# Nanobody mutations against a Vibrio pyridoxamine 5'-phosphate oxidase putative domain

Target, a Vibrio protein containing a putative pyridoxamine 5'-phosphate oxidase domain: MNKNIDKSLIKFLNKNKILTLCVSSGEELWAASCIFSFNEIDVSAIISTSHKTRHASMMTENNIVAGTIGSKLSLLKSMGIQYRGVINLLEGERYTVAKGSYLKKYPYLKNKVSDIWKISFDEIKLVSMTMGRHHRIEWLRDNHTRIN

Starting nanobody (VHH, 125 residues): QVQLVESGGGLVQAGGSLRLACIASGRTISDYIMAWFRQAPGKEREFVAAIVWRLGLTYYGESVKGRFTISRDNAKNTVYLQMNRLKPEDTAVYFCAAAERGYGPIRDPDRYDFWGQGTQVTVSS

The two are predicted to dock like this:
């Protein structure tokens, strides 16, 4: 039986709309907020952002990315994701499919979509704290079991 | 699978020009990064140029910037490297490479998933 991504992690990813995307190129670092949709089948995030942005220029040159999803919920409860992955620009059929799923979640963005990028997550860590108690859920991509 | 075949190499005098071609077959390459690398005897492969296919964005190694131009022809599934003002130091085997889902910096050979067999360029004094 293949191990799937934890259902509570999927629920958190599907509930959130914005990720922080951290990119690097050479000695430079940059960060931007992006609206995303999660795909649980391949454990990825789809974002729409122009290739003309600073973060897009940097991630084109070095496509290793990291970031966060979620934020502090209250003074006594917090929940957030730290992630690492690989970002790629989508073209052709992959673009069309990803754009379709993105607009299914965000139909009001139909006229705002620009370039479509996919973050293939390699590592996801959900950390939560409730009443001083820490809980974490971790997912790591297994390259040996990756199929397409 | 993507297969890459280089052509256009040869012997040229210093100051001359050559145009390399890399024909891709097997798949549509519209979402690929295509690159040229070169390797002189006894040296590591050196990044020469890359093009992000759909966007037409280009990147160059410092030693060739201003002299070499990478371009594409969508209809022929072909990437070109126009090499002008050639120097003896440009003598190397030139490899075409493609990255579909590679990992890391665009200038790093490890980013690229598919490689051609290479074409020899020799620049005489």
């Amino acid at each position: 039986m293949n191990k799937n991504i934890d259902k509570s992690l999927i629920k958190f990813l599907n509930k959130n709309k914005i990720l922080t995307l951290c990119v690097s190129s050479g000695e430079e670092l940059w960060a931007a907020s992006c609206i995303f949709s999660f795909n649980e089948i391949d454990v990825s995030a789809i974002i729409s952002t122009s290739h003309k942005t600073r973060h897009a220029s940097m991630m084109t040159e070095n496509n290793i990315v990291a970031g966060t999803i979620g934020s502090k919920l209250s003074l006594l409860k917090s929940m957030g994701i730290q992630y690492r992955g690989v970002i790629n620009l989508l073209e052709g059929e992959r673009y069309t499919v990803a754009k379709g799923s993105y607009l299914k979640k965000y139909p009001y963005l139909k006229n705002k979509v620009s370039d479509i990028w996919k973050i293939s997550f390699d590592e996801i860590k959900l950390v939560s704290m409730t009443m001083g108690r820490h809980h974490r859920i971790e997912w790591l991509r297994d390259n040996h079991t990756r199929i397409n | 699978q993507v297969q890459l075949v280089e052509s256009g190499g040869g012997l040229v005098q210093a100051g001359g020009s050559l145009r390399l071609a890399c024909i891709a077959s097997g798949r549509t390459i519209s979402d690929y990064i295509m690159a040229w690398f070169r390797q002189a005897p006894g040296k590591e492969r050196e990044f020469v140029a890359a093009i992000v296919w759909r966007l037409g964005l280009t990147y160059y190694g410092e030693s060739v910037k201003g002299r070499f131009t990478i371009s594409r022809d969508n209809a022929k599934n072909t990437v070109y490297l126009q090499m002008n003002r050639l120097k003896p130091e440009d003598t190397a085997v030139y490899f075409c490479a493609a990255a579909e889902r590679g990992y890391g910096p665009i200038r790093d050979p490890d980013r690229y998933d598919f490689w051609g067999q290479g074409t020899q360029v020799t620049v005489s004094s």

The site included the target's helical residues T60, E61 and R94, strand residues I64, V86 and L89, and loop residues H51, N62, N63, E91 and D115. The nanobody's CDR1 lay by E91 and R94, CDR2 reached from T60 and E61 to L89 and D115, and CDR3 ran along E61 to I64. Numbering is sequential along each chain, with no antibody scheme.

All structures and binding outcomes here were computed, not measured. Each mutant was compared with the parent sequence, meaning the best design up to that point, and replaced it only if predicted to improve on it.

## 1. S30K and D31V

In CDR1, S30 grazed the target's E91, while D31 rested against E91 and formed a salt bridge with the target's R94. In the prediction, the change seemed to hurt badly. The mutant had no reliable pose. Valine cannot form that bridge, and lysine may have been unwelcome near R94, but the effects were not separated.

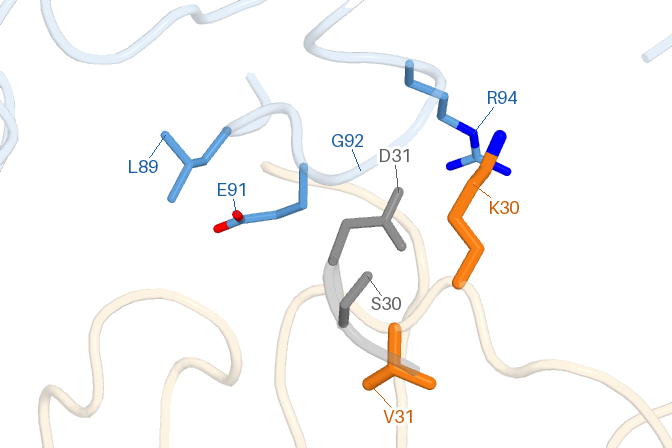
D31V and S30K laid onto the parent pose near target L89, E91 and R94, with old side chains gray, new ones orange and target residues blue. Throughout, dashed lines are the polar contacts of just the one model drawn; the description keeps to bonds found in a majority of the models.

## 2. Y59G and Y103F

Y59 in CDR2 lay against the target's T60 and E61. Y103 in CDR3 covered target I64 and V86 and hydrogen-bonded to R84. Here the mutations lowered predicted binding. The placement became uncertain, possibly through loss of the ring at 59, the hydroxyl at 103, or both.

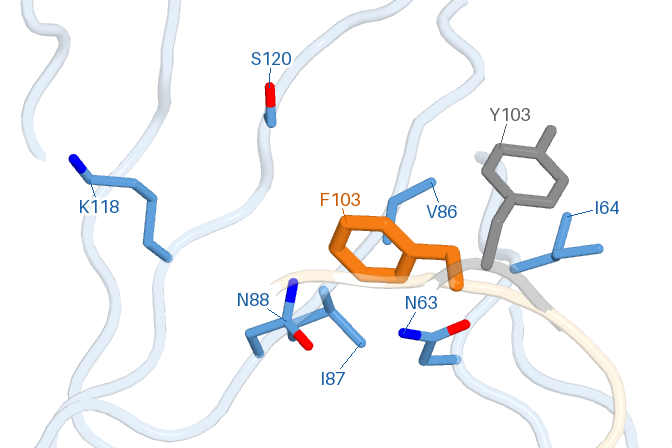
Y103F laid onto the parent pose near target N63, I64 and V86.

## 3. R101G

R101 in CDR3 sat close to another positive charge, the target's R94. The R101G mutant was expected to bind far less avidly than the parent sequence. No dependable pose emerged. Removing a repulsion should help, so the contacts did not explain this; glycine may have loosened the loop, or arginine may have supported its shape.

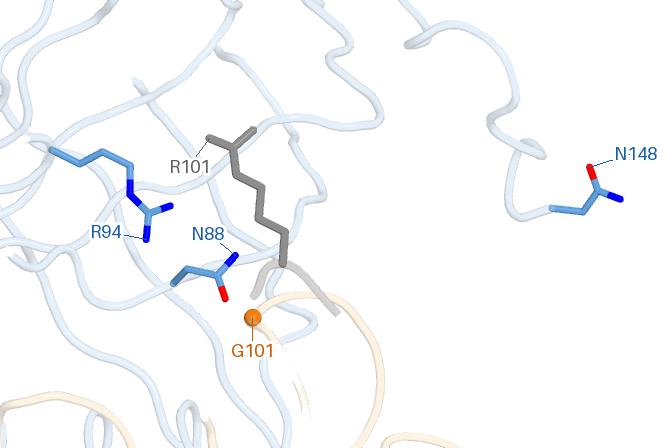
R101G near target N88, R94 and N148.

## 4. R27D and P105W

R27 in CDR1 had no lasting target contact, and P105 in CDR3 leaned on the target's N62. The modelling suggested that these mutations may render the binder less potent. D27 stayed off the target, W105 touched target G26 and N62, and the binder's G104 gained a backbone-to-backbone hydrogen bond with target N63. The added contacts may not have made up for proline's rigidity, although the charge reversal could also have mattered.

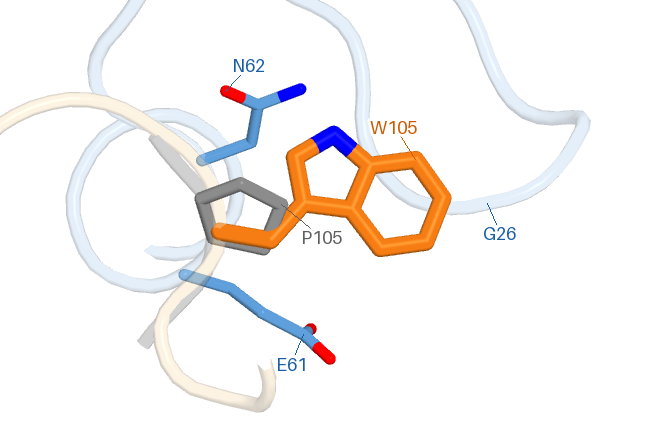
P105W near target G26, E61 and N62.

## 5. R54G and G102T

R54 in CDR2 formed salt bridges with the target's E91 and D115, and the backbone of G102 in CDR3 hydrogen-bonded to target N63. Once both mutations were introduced, the nanobody became a much weaker binder in the model. Its position was unresolved. Removing the positive charge from an acidic patch was a plausible cause, though branched threonine may also have strained CDR3.

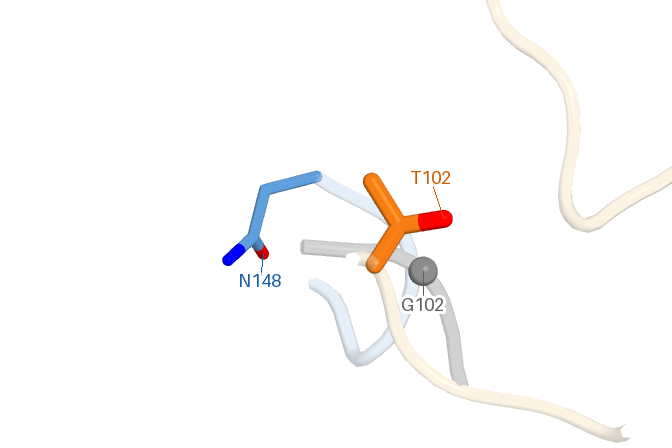
G102T near target N148.

## 6. D31N and Y103G

D31 in CDR1 touched the target's E91 and paired with R94, while Y103 in CDR3 contacted target I64, V86 and R84. The change seemed to help predicted binding, and this mutant became the parent sequence.

N31 gave up the salt bridge but stayed against E91 and hydrogen-bonded to its backbone. G103 only brushed target N63, I64 and V86. The binder's R54 gained packing on target L89, and its R111 a hydrogen bond to the backbone of target T60. A neutral amide may have suited acidic E91 better, and losing the ring may have let CDR3 settle; neither was tested alone.

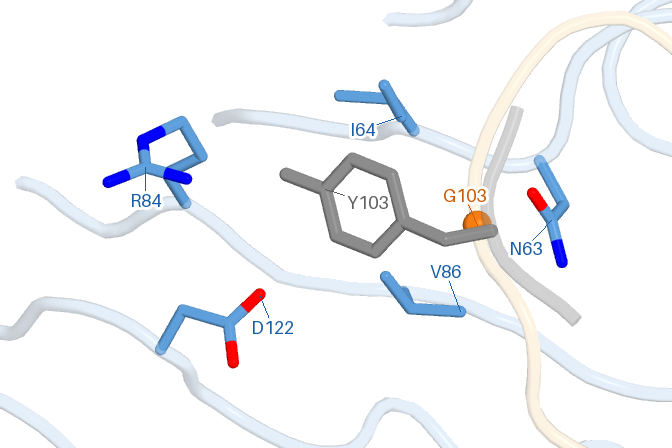
Y103G near target N63, I64, R84 and V86.

## 7. N31D and R111N

N31 in CDR1 bonded to the backbone of target E91. R111 in CDR3 bonded to the backbone of target T60 and lay against N63. Here the mutations sharply lowered computed binding. No trustworthy pose remained. Aspartate returned a negative charge beside E91, and asparagine probably lacked arginine's reach.

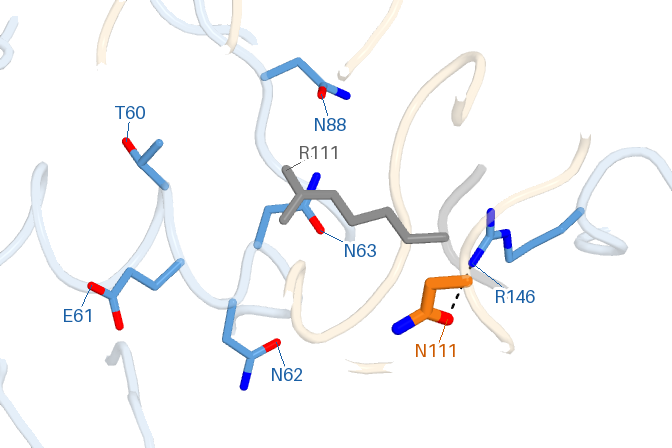
R111N near target T60, E61, N62 and N63.

## 8. S30N and I33V

In CDR1, S30 rested on the target's E91 and I33 made slight contact with target T60. The mutant was expected to bind much less avidly than the parent sequence. It could not be placed with confidence. The contacts offered little explanation for such a large effect from modest substitutions.

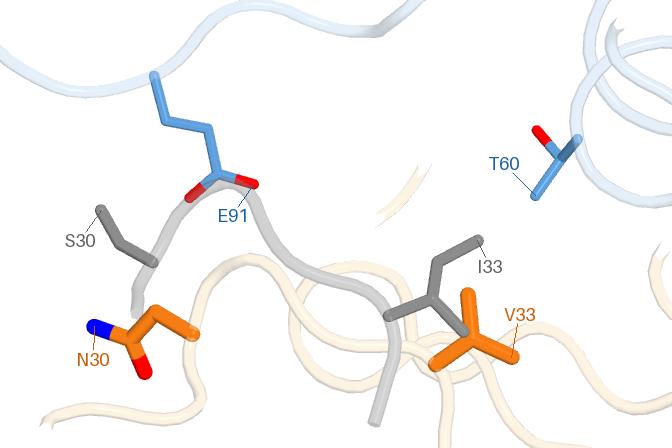
S30N and I33V near target T60 and E91.

## 9. L57K

L57 in CDR2 made no consistent contact with the target. By the prediction, L57K may render the binder more potent, and it was carried forward. The binder's K57 hydrogen-bonded to the target's S57. A long side chain with a polar tip probably suited this edge of the site better than leucine, which cannot make such a bond.

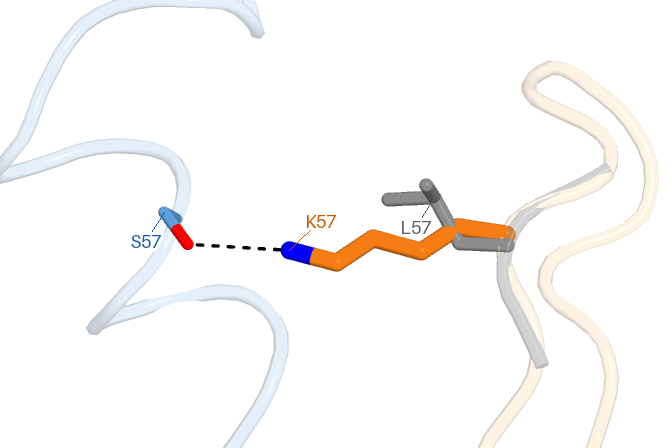
L57K beside target S57.

## 10. N31P and G102K

N31 in CDR1 touched target E91 and bonded to its backbone, while the backbone of G102 in CDR3 bonded to target N63. Once these mutations were introduced, the nanobody became a tighter binder in the model, and the new parent sequence.

P31 had no persistent contact and K102 barely reached N63, but the binder's Y32 now lay against target N88, L90 and R94. Binder S30 lost its packing on target E91, R54 its salt bridge to E91, and K57 its bond to target S57. Proline may have reshaped CDR1 to present the Y32 ring, although K102 could have contributed.

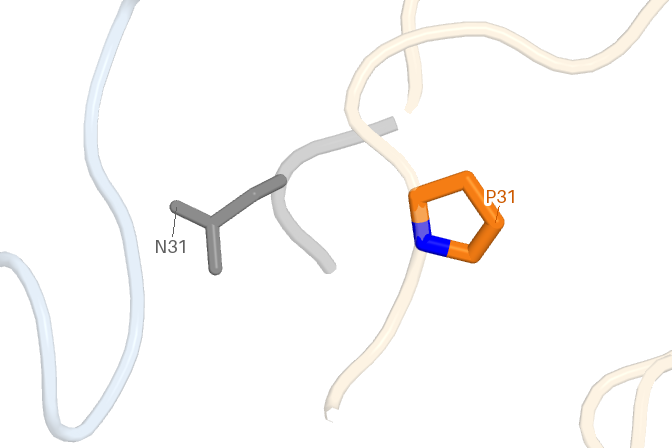
N31P, with the old binder laid onto the new pose and no target residue close enough to draw.

## 11. E100R

E100 in CDR3 formed a salt bridge with the target's R94. The E100R change seemed to do essentially nothing to predicted binding, and was not kept. R100 made no stable target contact. The bridge was apparently dispensable, perhaps because exposed charges pair about as readily with water.

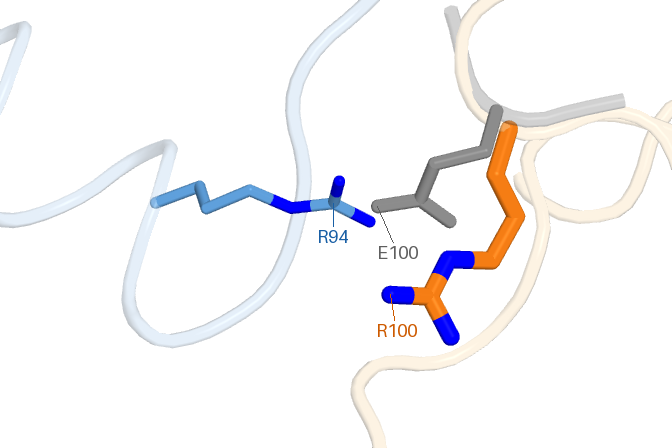
E100R near target R94.

## 12. I33P and R111Y

I33 in CDR1 was no longer in regular contact with the target, and R111 in CDR3 rested on target N63. Here the mutations greatly lowered modelled binding. The pose was undetermined. Proline may have distorted the backbone next to Y32, or the rigid tyrosine may have fitted poorly against N63.

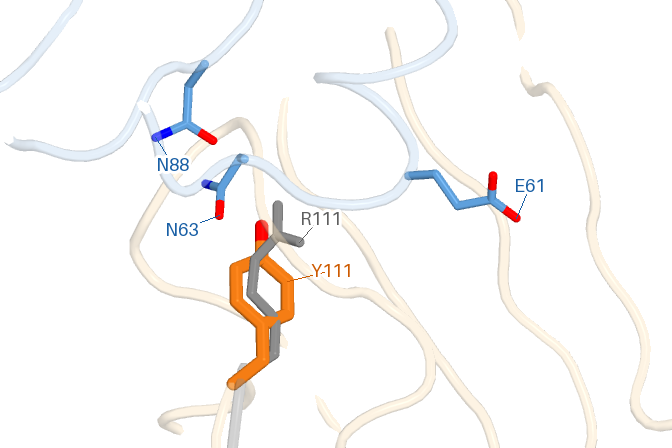
R111Y laid onto the parent pose near target E61, N63 and N88.

## 13. E100N and G104P

In CDR3, E100 paired with target R94 and the backbone of G104 hydrogen-bonded to target N63. The mutant was predicted to bind far less avidly than the parent sequence. No convincing pose was found. Since E100R had shed the bridge without cost, suspicion fell on G104P, which restricts the backbone and removes its amide hydrogen, but this was not isolated.

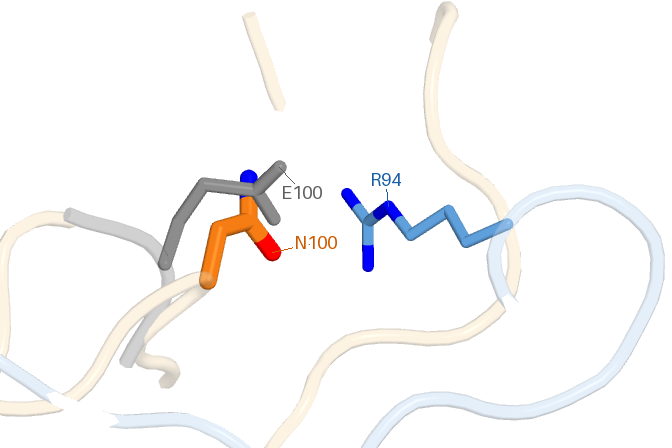
E100N laid onto the parent pose near target R94.

## 14. K57L and K102Y

K57 in CDR2 only grazed the target's S57, as K102 in CDR3 did the target's N63. The computation suggested that these mutations may render the binder much less potent. The mutant lacked a settled pose. Such light contacts did not account for this, though the loss agreed with the earlier preference for lysine over leucine at 57.

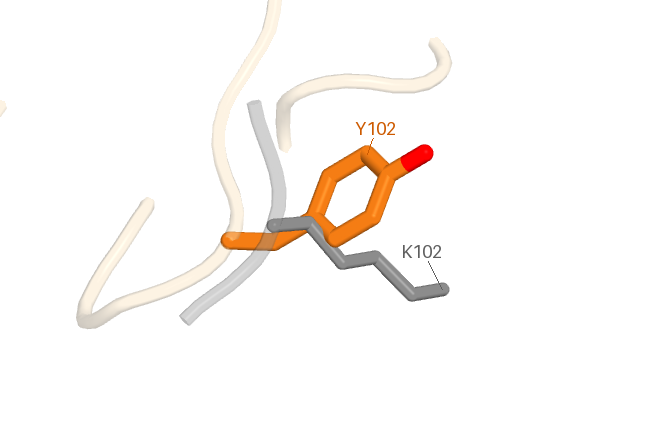
K102Y, with no target residue close enough to draw.

## 15. P105H and R111N

In CDR3, P105 lay against target N62 and R111 against target N63. Once both mutations were introduced, the nanobody became a far weaker predicted binder.

H105 touched target E61 and N62, while N111 had no steady contact. The binder's K57 regained its bond to target S57, and G104 bonded backbone to backbone with target N63. However, binder Y32 left target L90 and R94, and E100 lost its bridge to R94. Altering CDR3 may have shifted the binder enough to unseat CDR1.

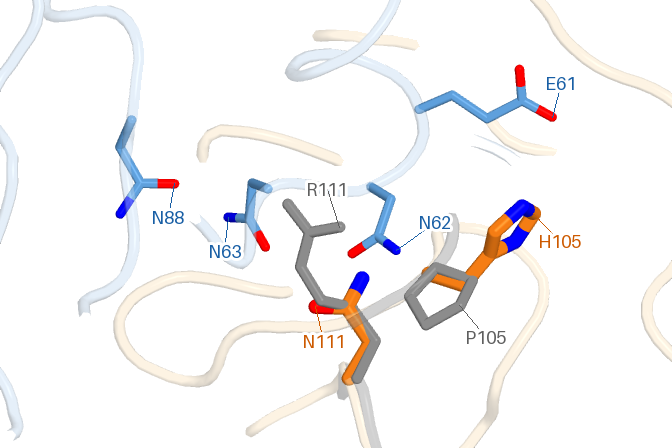
P105H and R111N near target E61, N62, N63 and N88.

## 16. E100I

E100 in CDR3 still paired with the target's R94. The E100I change seemed to leave computed binding about the same, and was not adopted. I100 just brushed target N148. Tolerance of both arginine and isoleucine suggested that this side chain contributed little.

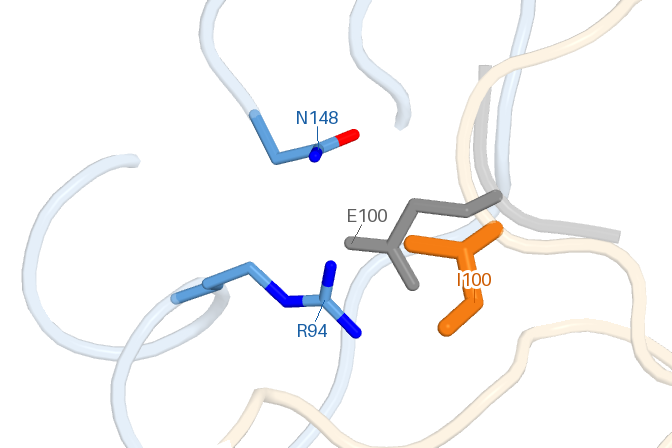
E100I near target R94 and N148.

## 17. P31D and G103Y

P31 in CDR1 stood clear of the target, and G103 in CDR3 lightly touched target N63, I64 and V86. Here restoring the starting residues lowered predicted binding steeply.

Y103 again covered I64 and V86, and D31 pressed against the like-charged target E91. The binder's R54 and K57 recovered their bonds to target E91 and S57, but Y32 lost target N88, L90 and R94. Repulsion and the displaced Y32 ring may have outweighed the recovered contacts.

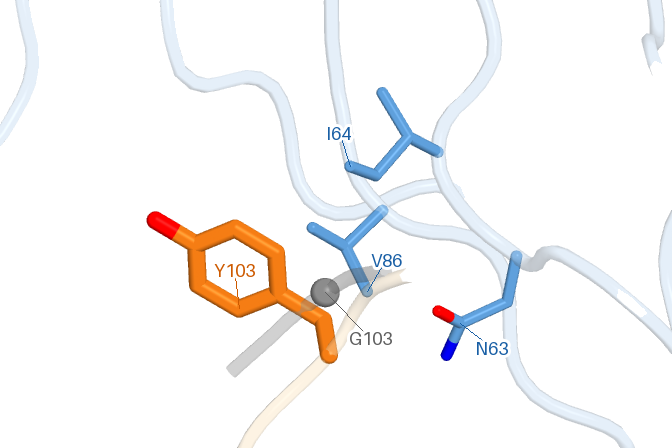
G103Y near target N63, I64 and V86.

## 18. R54Y and R111L

R54 in CDR2 lay on target L89 and E91, bonded to the backbone of L90 and formed a salt bridge with D115. R111 in CDR3 rested on target N63. The mutant was expected to bind much less avidly than the parent sequence. It had no credible pose. Neither replacement offered arginine's charge or reach, which probably mattered most beside D115, though the mutations were not separated.

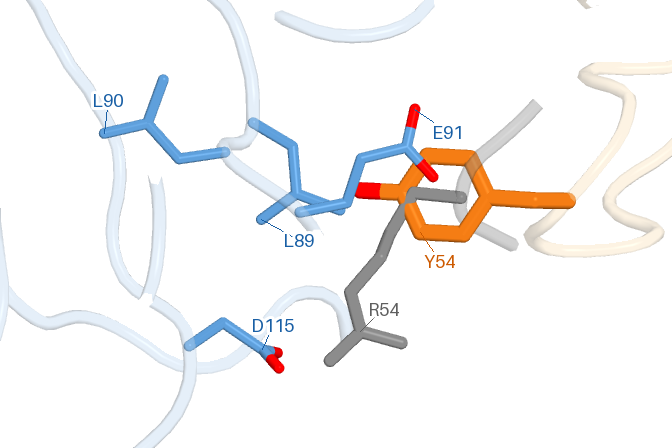
R54Y near target L89, L90, E91 and D115.

## The best design and what the target favors

Best sequence: QVQLVESGGGLVQAGGSLRLACIASGRTISPYIMAWFRQAPGKEREFVAAIVWRLGKTYYGESVKGRFTISRDNAKNTVYLQMNRLKPEDTAVYFCAAAERKGGPIRDPDRYDFWGQGTQVTVSS

This was mutant 10, carrying D31P, L57K, G102K and Y103G relative to the start. It was predicted to bind far better than the starting nanobody, with a confidently modelled interface.

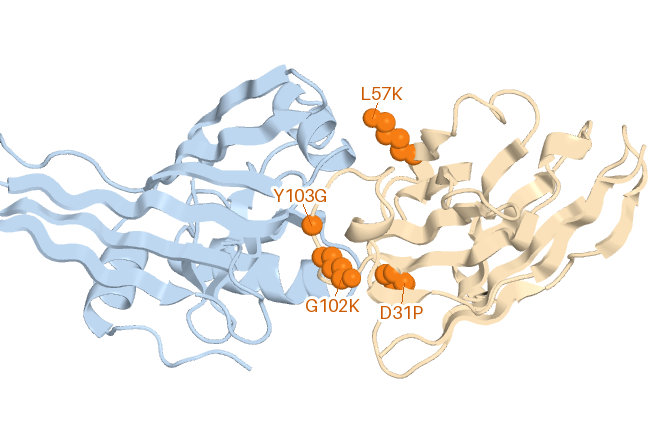
The final complex, with the target pale blue, the binder pale orange and side chains that differ from the start as orange spheres.

The predictions favored an aromatic Y32 against the target's N88, L89, L90 and R94, and a long, positive R54 reaching target D115 and the L90 backbone. Beside them, hydrophobic L55 covered target H51 and L89, and Y59 lay on target E61. In CDR3, the binder's G104, P105 and I106 followed target N63, N62 and E61, with backbone hydrogen bonds on either side of the proline, and R111 rested on N63.

Lysine was favored over leucine at binder position 57. Proline at 31, lysine at 102 and glycine at 103 were supported only as parts of paired mutations, while position 100 accepted acidic, basic or hydrophobic side chains. The predictions argued against glycine at 101 and, with less certainty because other mutations came along, against an acid at 31 beside target E91, substitutions at 30 or 33, and replacing R54, Y59, G104, P105 or R111.